# Substitutions in an antibody Fv against a plasmid-encoded bacterial protein

The starting design is an antibody Fv set against a protein from the uncultured bacterium plasmid pRGI00460. All structures and outcomes here are computed predictions, not laboratory measurements.

Target: MDVVIRDAKTIEEFKNRRADMEQRATHYYETHRAACEDWRDGEPSRALYSWDGSFIVEYTSGRWWHYRDTSSGVEWY

Starting design: VH: QVQLVQSGAEVKKPGSSVKVSCKASGGSFSDYVIGWVRQAPGQGLEWMGVIDALIDKADYPQRFQGRVTITADESTATAYMELRSLRSDDTAVYYCARIIILYLNAGYFAYWGQGTLVTVSS VL: DIQMTQSPSSLSASVGDRVTITCRASDMIDSYLNWYQHKPGEAPKLLIYSSSNLHTGVPSRFSGSGSGTDFTLTINNLQPEDFATYYCQQNSNKTISFGGGTKVEIK

Here is the predicted structure of the unmutated complex.
């Protein structure tokens, strides 16, 4: 899984952000897939933050989704 | 360092279309998120849409949905905004701007083009 | 759509004054609010991002505060170059919107 990291100033900061984003992408993937009866998007291939503060996970299918944490759980769109 | 250079001023008739270009230099264009903002005479700033060049995805406000198309051409490092069915109240200065996306946050308009005056008159 | 209401729409001030501009969102936007300075004939310039963070190169006499729906831009010790129009801007929930602007004029 590729991770798009912008504005990291040090190697340590880059590594920490990569680890966090990979973990977050995995969490959103598992949550979303578990809510679907027939998951067809494959596995996470790329992750990045969007301009509106949502988190994007792109899948091996070529499909991507926005994810956001809410008080009632994970939302995607 | 990062520079956005827009196409020149245009004079258009009502009912026609305009396509404003925004050429980026510096950095990798595929990492760019380009927003479009206009200002009509005596008015405030108005968001028209945004494109994430990395995922080739554009988003628009409801009031422009169907009239605006924003695209990006990675080979020329150029974003475009096309506004169709022009009316006289579309007369404005049109800006492109790079949105910087913050870690664990939303983005902001960091680098702005010089603006393109589009005049719509009969 | 999230509407941003700025007040005042204009104000007159003297060099050295303290100026306060407010921006209210029609719905919760957390801290996803930015402030811009715009002078005639120039492109807008970022001052404050995410409610309270000063952008690189912006003088410390500018400050921002607020969260949720109510936000404030403060300019301490107003300088001649600060006479401009100021805009708040939110980018939350797949939308971007600007306030109507506050014109700061020489008294």
């Amino acid at each position: 899984m590729d991770v798009v990291i912008r504005d990291a100033k040090t190697i340590e900061e880059f590594k920490n952000r990569r680890a966090d984003m990979e973990q977050r992408a995995t969490h959103y993937y598992e949550t979303h897939r578990a809510a679907c009866e027939d998951w067809r998007d494959g596995e996470p291939s790329r992750a990045l933050y969007s301009w509106d503060g949502s988190f994007i996970v792109e899948y091996t299918s070529g499909r991507w989704w926005h994810y956001r944490d809410t008080s009632s759980g994970v939302e995607w769109y | 360092q990062v520079q956005l250079v827009q196409s020149g001023a245009e004079v258009k008739k009502p009912g026609s279309s305009v396509k404003v270009s925004c050429k980026a230099s510096g950095g990798s264009f595929s990492d760019y998120v380009i927003g479009w903002v206009r200002q009509a005479p005596g008015q405030g700033l108005e968001w028209m849409g945004v494109i994430d060049a990395l995922i080739d995805k554009a988003d628009y406000p409801q009031r422009f949905q169907g009239r605006v198309t924003i695209t990006a051409d990675e080979s020329t490092a150029t974003a475009y905004m096309e506004l169709r069915s022009l009316r006289s109240d579309d007369t404005a200065v049109y800006y492109c701007a790079r949105i910087i996306i913050l870690y664990l946050n939303a983005g902001y308009f960091a680098y702005w083009g010089q603006g393109t005056l589009v005049t719509v008159s009969s | 759509d999230i509407q941003m209401t700025q007040s005042p729409s204009s104000l007159s001030a003297s060099v050295g004054d303290r100026v306060t501009i407010t921006c209210r969102a029609s719905d919760m936007i957390d801290s996803y609010l930015n402030w811009y300075q715009h002078k005639p004939g120039e492109a807008p310039k970022l001052l404050i991002y995410s409610s309270s963070n000063l952008h690189t190169g912006v003088p410390s006499r500018f400050s921002g505060s607020g969260s949720g729906t109510d936000f404030t831009l403060t300019i301490n010790n107003l300088q001649p170059e600060d006479f401009a129009t100021y805009y708040c801007q939110q980018n939350s929930n797949k939308t971007i919107s600007f306030g109507g602007g506050t014109k700061v004029e020489i008294k």

Binder residues carry HC (heavy chain) or LC (light chain), numbered sequentially along each chain. Residues without a prefix belong to the target.

The design surrounds the loop residue Trp51 with HC Val33, HC Trp47, HC Val50, HC Asp59, HC Ile101, LC Asn91 and LC Ile96. CDR-H2 rests against Val4, Arg46 and Trp64, while CDR-H3 reaches the helical Arg17 and Met21. Each trial is compared with the incumbent, the best design so far.

## Trial 1: HC Lys57Glu/LC Ile96Val

Q: What comes of reversing a CDR-H2 charge and trimming CDR-L3?

A: Predicted binding is essentially unchanged, and the starting design stays. HC Glu57 keeps the lysine's packing on Trp64 and adds hydrogen bonds to Trp64 and His66. LC Val96 still contacts Trp51.

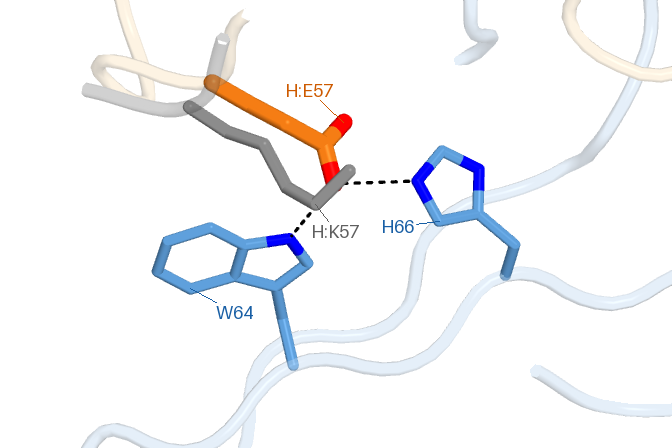
HC Lys57Glu beside Trp64 and His66, with old side chains gray, new ones orange and target residues blue. Dashes in these pictures mark polar contacts in a single prediction; the text goes by what most predictions agree on, which may be fewer bonds.

## Trial 2: HC Val33Ala/HC Lys57Ser

Q: What if CDR-H1 and CDR-H2 each take a smaller side chain?

A: The prediction stays level, so neither is kept. HC Ala33 nearly loses the valine's contact with Trp51, while HC Ser57 still meets Trp64. Neither original side chain seems essential.

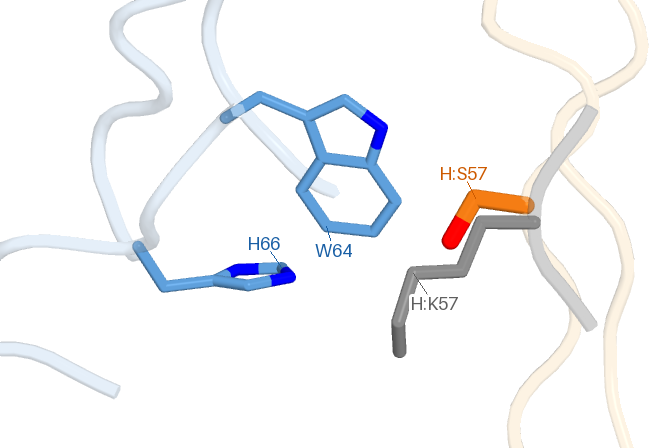
HC Lys57Ser near Trp64 and His66.

## Trial 3: HC Lys57Arg/LC Thr95Tyr

Q: How do arginine in CDR-H2 and tyrosine in CDR-L3 fare?

A: Expected binding is about the same, and the incumbent remains. HC Arg57 rests on Trp64, and LC Tyr95, like the threonine, only grazes Trp51. HC position 57 appears indifferent to charge.

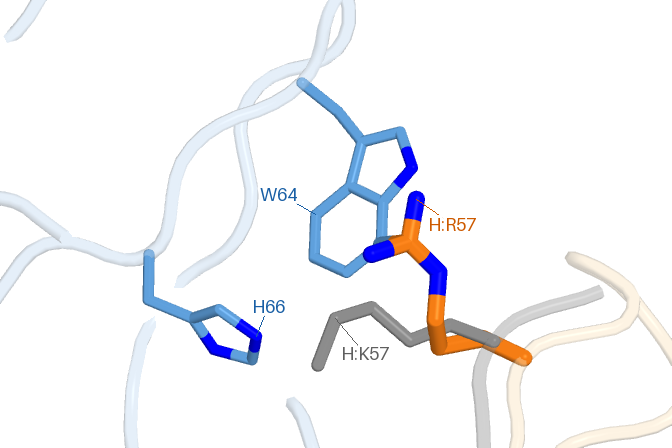
HC Lys57Arg with Trp64 and His66.

## Trial 4: HC Ile99Trp/LC Lys94Arg

Q: What follows from an indole in CDR-H3 and a guanidinium in CDR-L3?

A: The pair is predicted to boost binding greatly and becomes the incumbent. HC Ile99 hardly reached Trp51, but HC Trp99 packs against it and hydrogen-bonds to its backbone. LC Arg94 retains contact with Tyr77 while losing a backbone hydrogen bond to Asp52. HC Asp31 and HC Leu54 now engage Arg6, and HC Val33 leaves Trp51. The indole, offering both a broad face and a donor, plausibly contributes, though it is not tested alone.

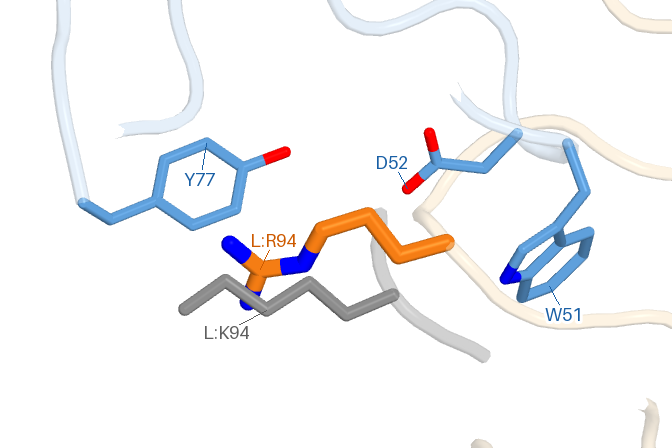
LC Lys94Arg near Trp51, Asp52 and Tyr77.

## Trial 5: LC Asn91Leu/LC Arg94Trp

Q: Does a more hydrophobic CDR-L3 suit this surface?

A: This variant is expected to be a weaker binder and is dropped. LC Leu91 packs on Trp51 and Asp52, where the asparagine only brushed Asp52. LC Trp94 keeps Tyr77, reaches Arg68 and hydrogen-bonds to Asp52 and Tyr77, while HC Ala106 loses Asp52. The added contacts do not explain the decline; crowding an acid with hydrophobic groups may be costly.

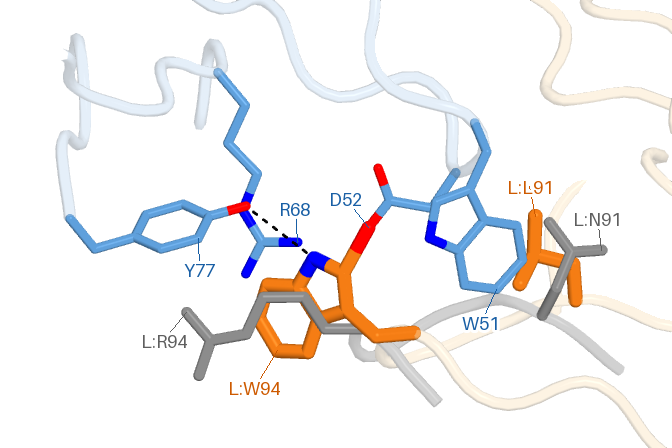
LC Asn91Leu/LC Arg94Trp among Trp51, Asp52, Arg68 and Tyr77.

## Trial 6: HC Tyr103Asp/LC Ser92Lys

Q: What happens with an acid in CDR-H3 and a base in CDR-L3?

A: Predicted binding is improved, and both are carried forward. HC Tyr103 lay against Arg17, Met21 and Tyr49 and hydrogen-bonded to Asp20. HC Asp103 keeps Tyr49 and forms a salt bridge with Arg17, while HC Leu104 gains Arg24 and Tyr49. LC position 92 has no lasting contact either way, so charge pairing with the helix is the likelier explanation.

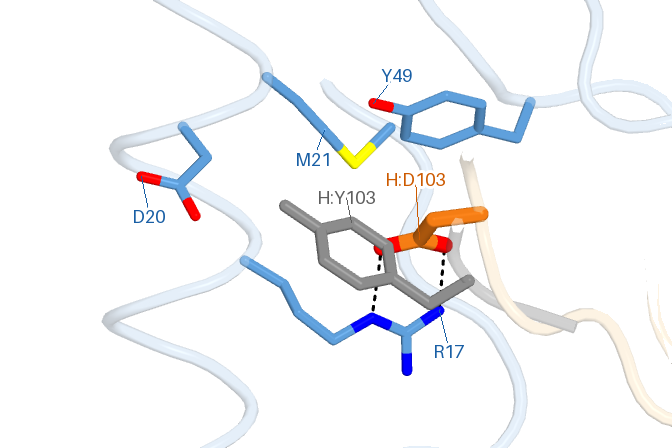
HC Tyr103Asp with Arg17, Asp20, Met21 and Tyr49.

## Trial 7: HC Val50Met/HC Ala106Glu

Q: How do longer side chains in CDR-H2 and CDR-H3 compare?

A: They come out far behind in the prediction and are discarded. HC Met50 still touches Trp51, but HC Glu106 loses the alanine's contact with Asp52, perhaps through repulsion. The HC Trp99 hydrogen bond and the Arg17 salt bridge also disappear.

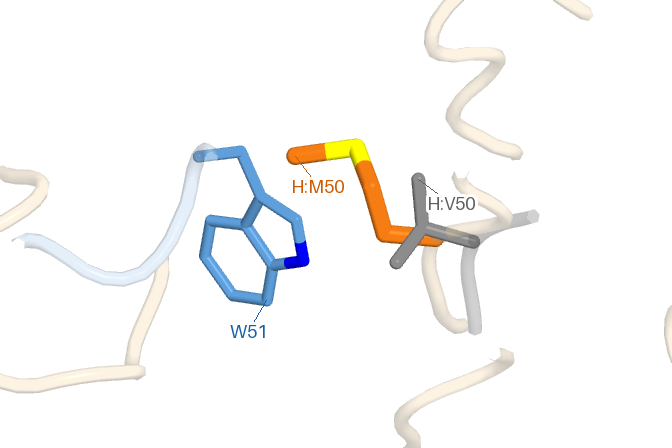
HC Val50Met beside Trp51.

## Trial 8: HC Ile100Val/HC Asp103Tyr

Q: What if CDR-H3 loses a methyl group and regains its tyrosine?

A: Predicted binding is reduced, so the incumbent stands. HC Tyr103 recovers its old contacts at the expense of the Arg17 salt bridge, and HC Leu104 leaves Arg24. This fits a preference for aspartate, although HC Val100 also loses most of the isoleucine's contact with Asp7.

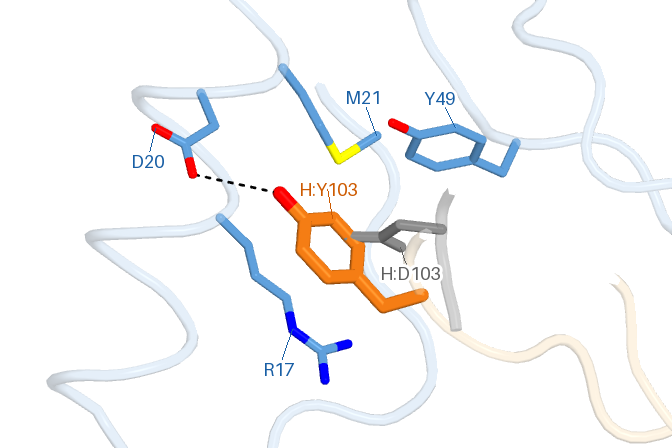
HC Asp103Tyr with Arg17, Asp20, Met21 and Tyr49.

## Trial 9: HC Trp99Leu/HC Ile101Met

Q: What do leucine and methionine do in CDR-H3?

A: They are predicted to diminish binding sharply and are not kept. Both original residues packed on Trp51, and leucine lacks the indole's hydrogen-bond donor. The variant has no reliable modelled placement, so its contacts cannot be read.

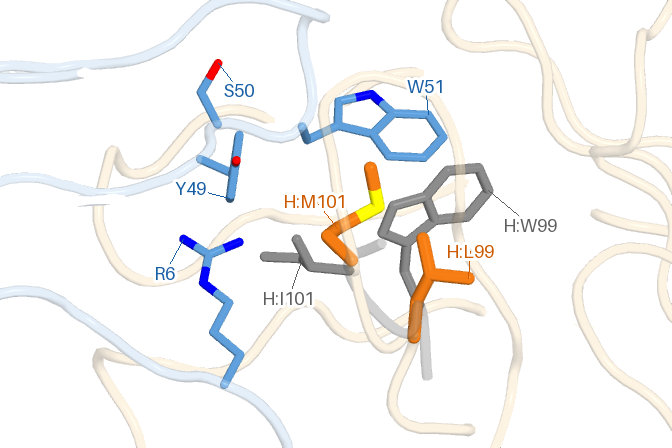
HC Trp99Leu/HC Ile101Met with Arg6, Tyr49, Ser50 and Trp51.

## Trial 10: HC Asp103Asn/LC Arg94Tyr

Q: What is the effect of neutralizing a charge in both CDR3 loops?

A: A much weaker binder is expected, leaving the incumbent in place. HC Asn103 still touches Arg17 but cannot form a salt bridge. LC Tyr94 keeps Asp52 and trades Tyr77 for packing and a hydrogen bond with Arg68. Either lost charge could matter.

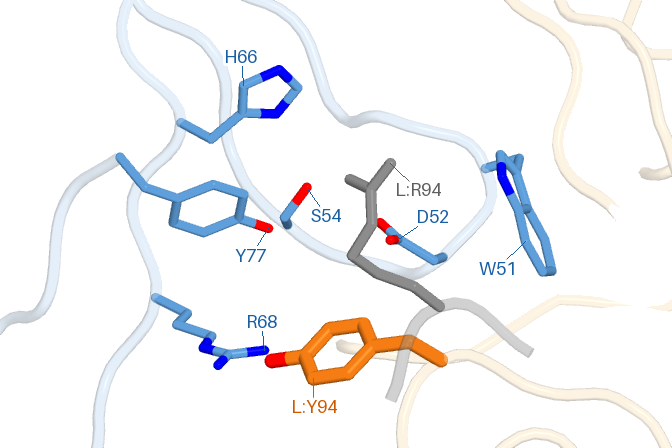
LC Arg94Tyr near Asp52, Arg68 and Tyr77.

## Trial 11: HC Val50Phe/HC Ile55Val

Q: What if one CDR-H2 residue grows while another shrinks?

A: Predicted binding is greatly reduced, and the pair is set aside. HC Val50 contacted Trp51 and HC Ile55 contacted Trp64, but the variant cannot be placed with confidence. As with methionine, extra bulk at HC position 50 may crowd Trp51.

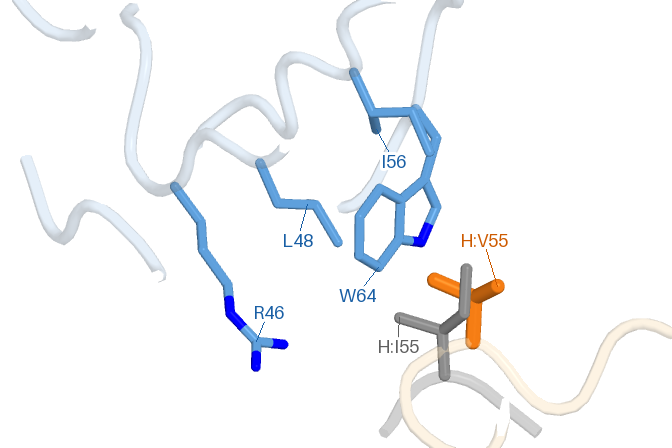
HC Ile55Val near Arg46, Leu48, Ile56 and Trp64.

## Trial 12: HC Ala106Asn/HC Gly107Phe

Q: How does enlarging two small CDR-H3 neighbors turn out?

A: The variant falls far behind in the prediction and is dropped. HC Phe107 reaches Gly53, where the glycine only skimmed Trp51, but HC Asn106 loses Asp52. The Arg17 salt bridge and Arg24 contact go too, suggesting that the loop is displaced.

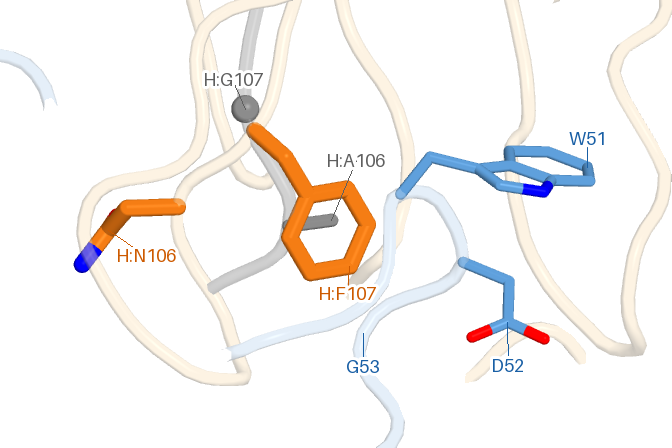
HC Ala106Asn/HC Gly107Phe beside Trp51, Asp52 and Gly53.

## Trial 13: HC Leu54Trp/LC Ile96Thr

Q: What comes of a large ring in CDR-H2 and a hydroxyl in CDR-L3?

A: The pair is predicted to diminish binding greatly, so the incumbent holds. HC Trp54 exchanges Val4 for Arg46, Leu48, Ile56 and Trp64, while LC Thr96 loses Trp51. The binder shifts, breaking the HC Trp99 hydrogen bond and the salt bridges from HC Asp52 to Arg6 and HC Arg98 to Asp7. The new contacts, including a salt bridge to Arg46, apparently do not compensate.

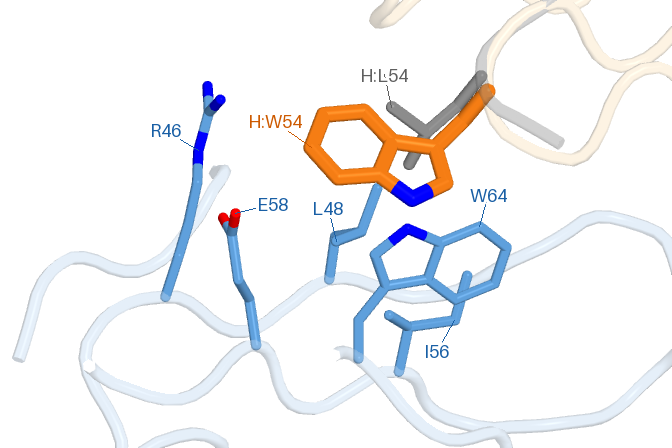
HC Leu54Trp near Arg46, Leu48, Ile56 and Trp64, with the old binder overlaid on the new pose.

## Trial 14: HC Asp31Glu/HC Arg98Lys

Q: Do charge-preserving swaps in CDR-H1 and CDR-H3 matter?

A: This design comes out ahead in the prediction and becomes the incumbent. HC Glu31 keeps packing on Arg6 and adds a backbone hydrogen bond to it, while HC Lys98 preserves the Asp7 salt bridge. HC Ile101 moves from Trp51 to Arg6 and gains a backbone hydrogen bond with Asp7. A closer fit to this loop may explain the gain.

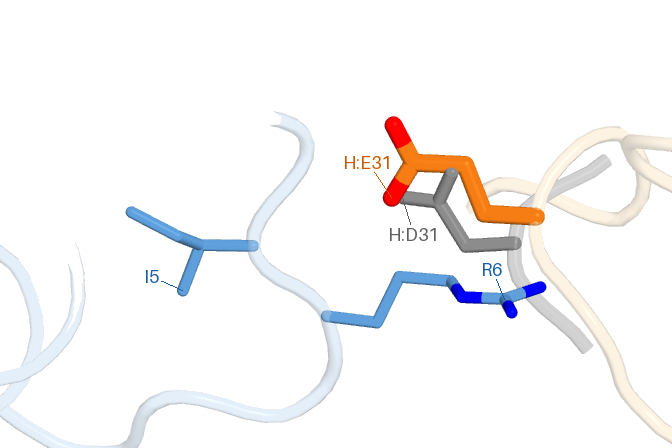
HC Asp31Glu beside Ile5 and Arg6.

## Trial 15: HC Ala53Ile/HC Gly107Arg

Q: How do a branched CDR-H2 residue and a basic CDR-H3 residue fare?

A: Predicted binding is reduced, and neither is kept. HC position 53 still has no stable contact. HC Arg107, unlike the glycine, hydrogen-bonds to the backbone of Trp51 and Asp52 and touches Gly53. However, HC Glu31 and HC Leu54 stop packing on Arg6, which may outweigh those additions.

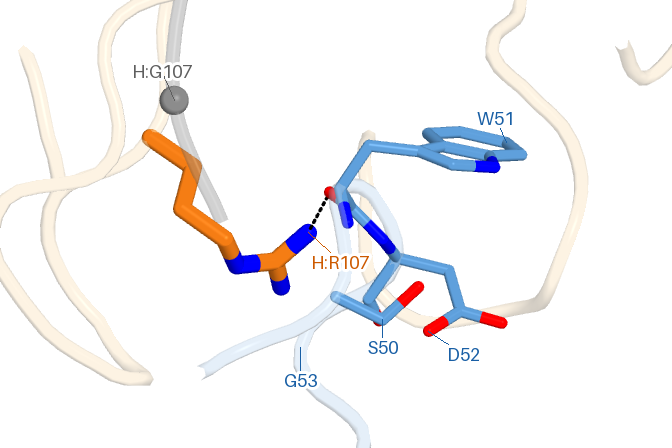
HC Gly107Arg with Ser50, Trp51, Asp52 and Gly53.

## What this target wants from a binder

The best design is that of trial 14, carrying HC Asp31Glu/HC Arg98Lys/HC Ile99Trp/HC Tyr103Asp/LC Ser92Lys/LC Lys94Arg. It is expected to be a much stronger binder than the start, with a confidently modelled interface.

Final design: VH: QVQLVQSGAEVKKPGSSVKVSCKASGGSFSEYVIGWVRQAPGQGLEWMGVIDALIDKADYPQRFQGRVTITADESTATAYMELRSLRSDDTAVYYCAKWIILDLNAGYFAYWGQGTLVTVSS VL: DIQMTQSPSSLSASVGDRVTITCRASDMIDSYLNWYQHKPGEAPKLLIYSSSNLHTGVPSRFSGSGSGTDFTLTINNLQPEDFATYYCQQNKNRTISFGGGTKVEIK

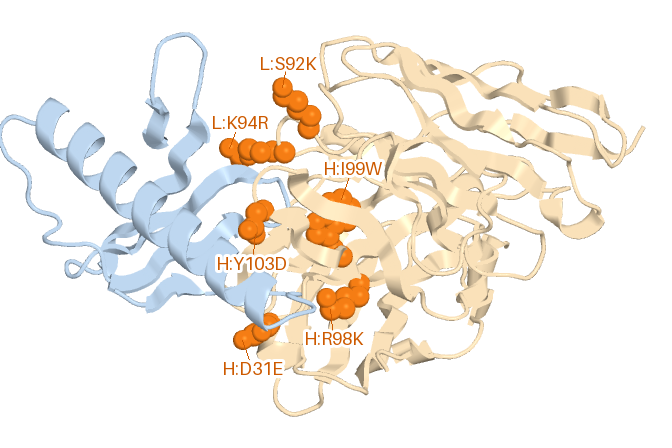
The final complex, with the target pale blue, the binder pale orange and side chains that differ from the start as orange spheres.

The predictions favor enclosing Trp51 with an aromatic hydrogen-bond donor at HC Trp99, supported by HC Trp47, HC Asp59 and the modestly sized hydrophobes HC Val50 and LC Ile96. Around that center they favor complementary charges: HC Asp103 for Arg17, HC Asp52 and HC Glu31 near Arg6, HC Lys98 for Asp7, and LC Arg94 beside Asp52 and Tyr77. HC Leu54, HC Ile100, HC Ile101 and HC Leu104 supply aliphatic packing, while HC position 57 seems permissive.

The predictions disfavor variants that add bulk at HC positions 50, 54, 106 or 107, remove the HC Asp103 charge, or put an aromatic at LC position 94. Since substitutions come in pairs, these preferences are inferences. Extra contacts at one position repeatedly fail to help when established contacts elsewhere are lost.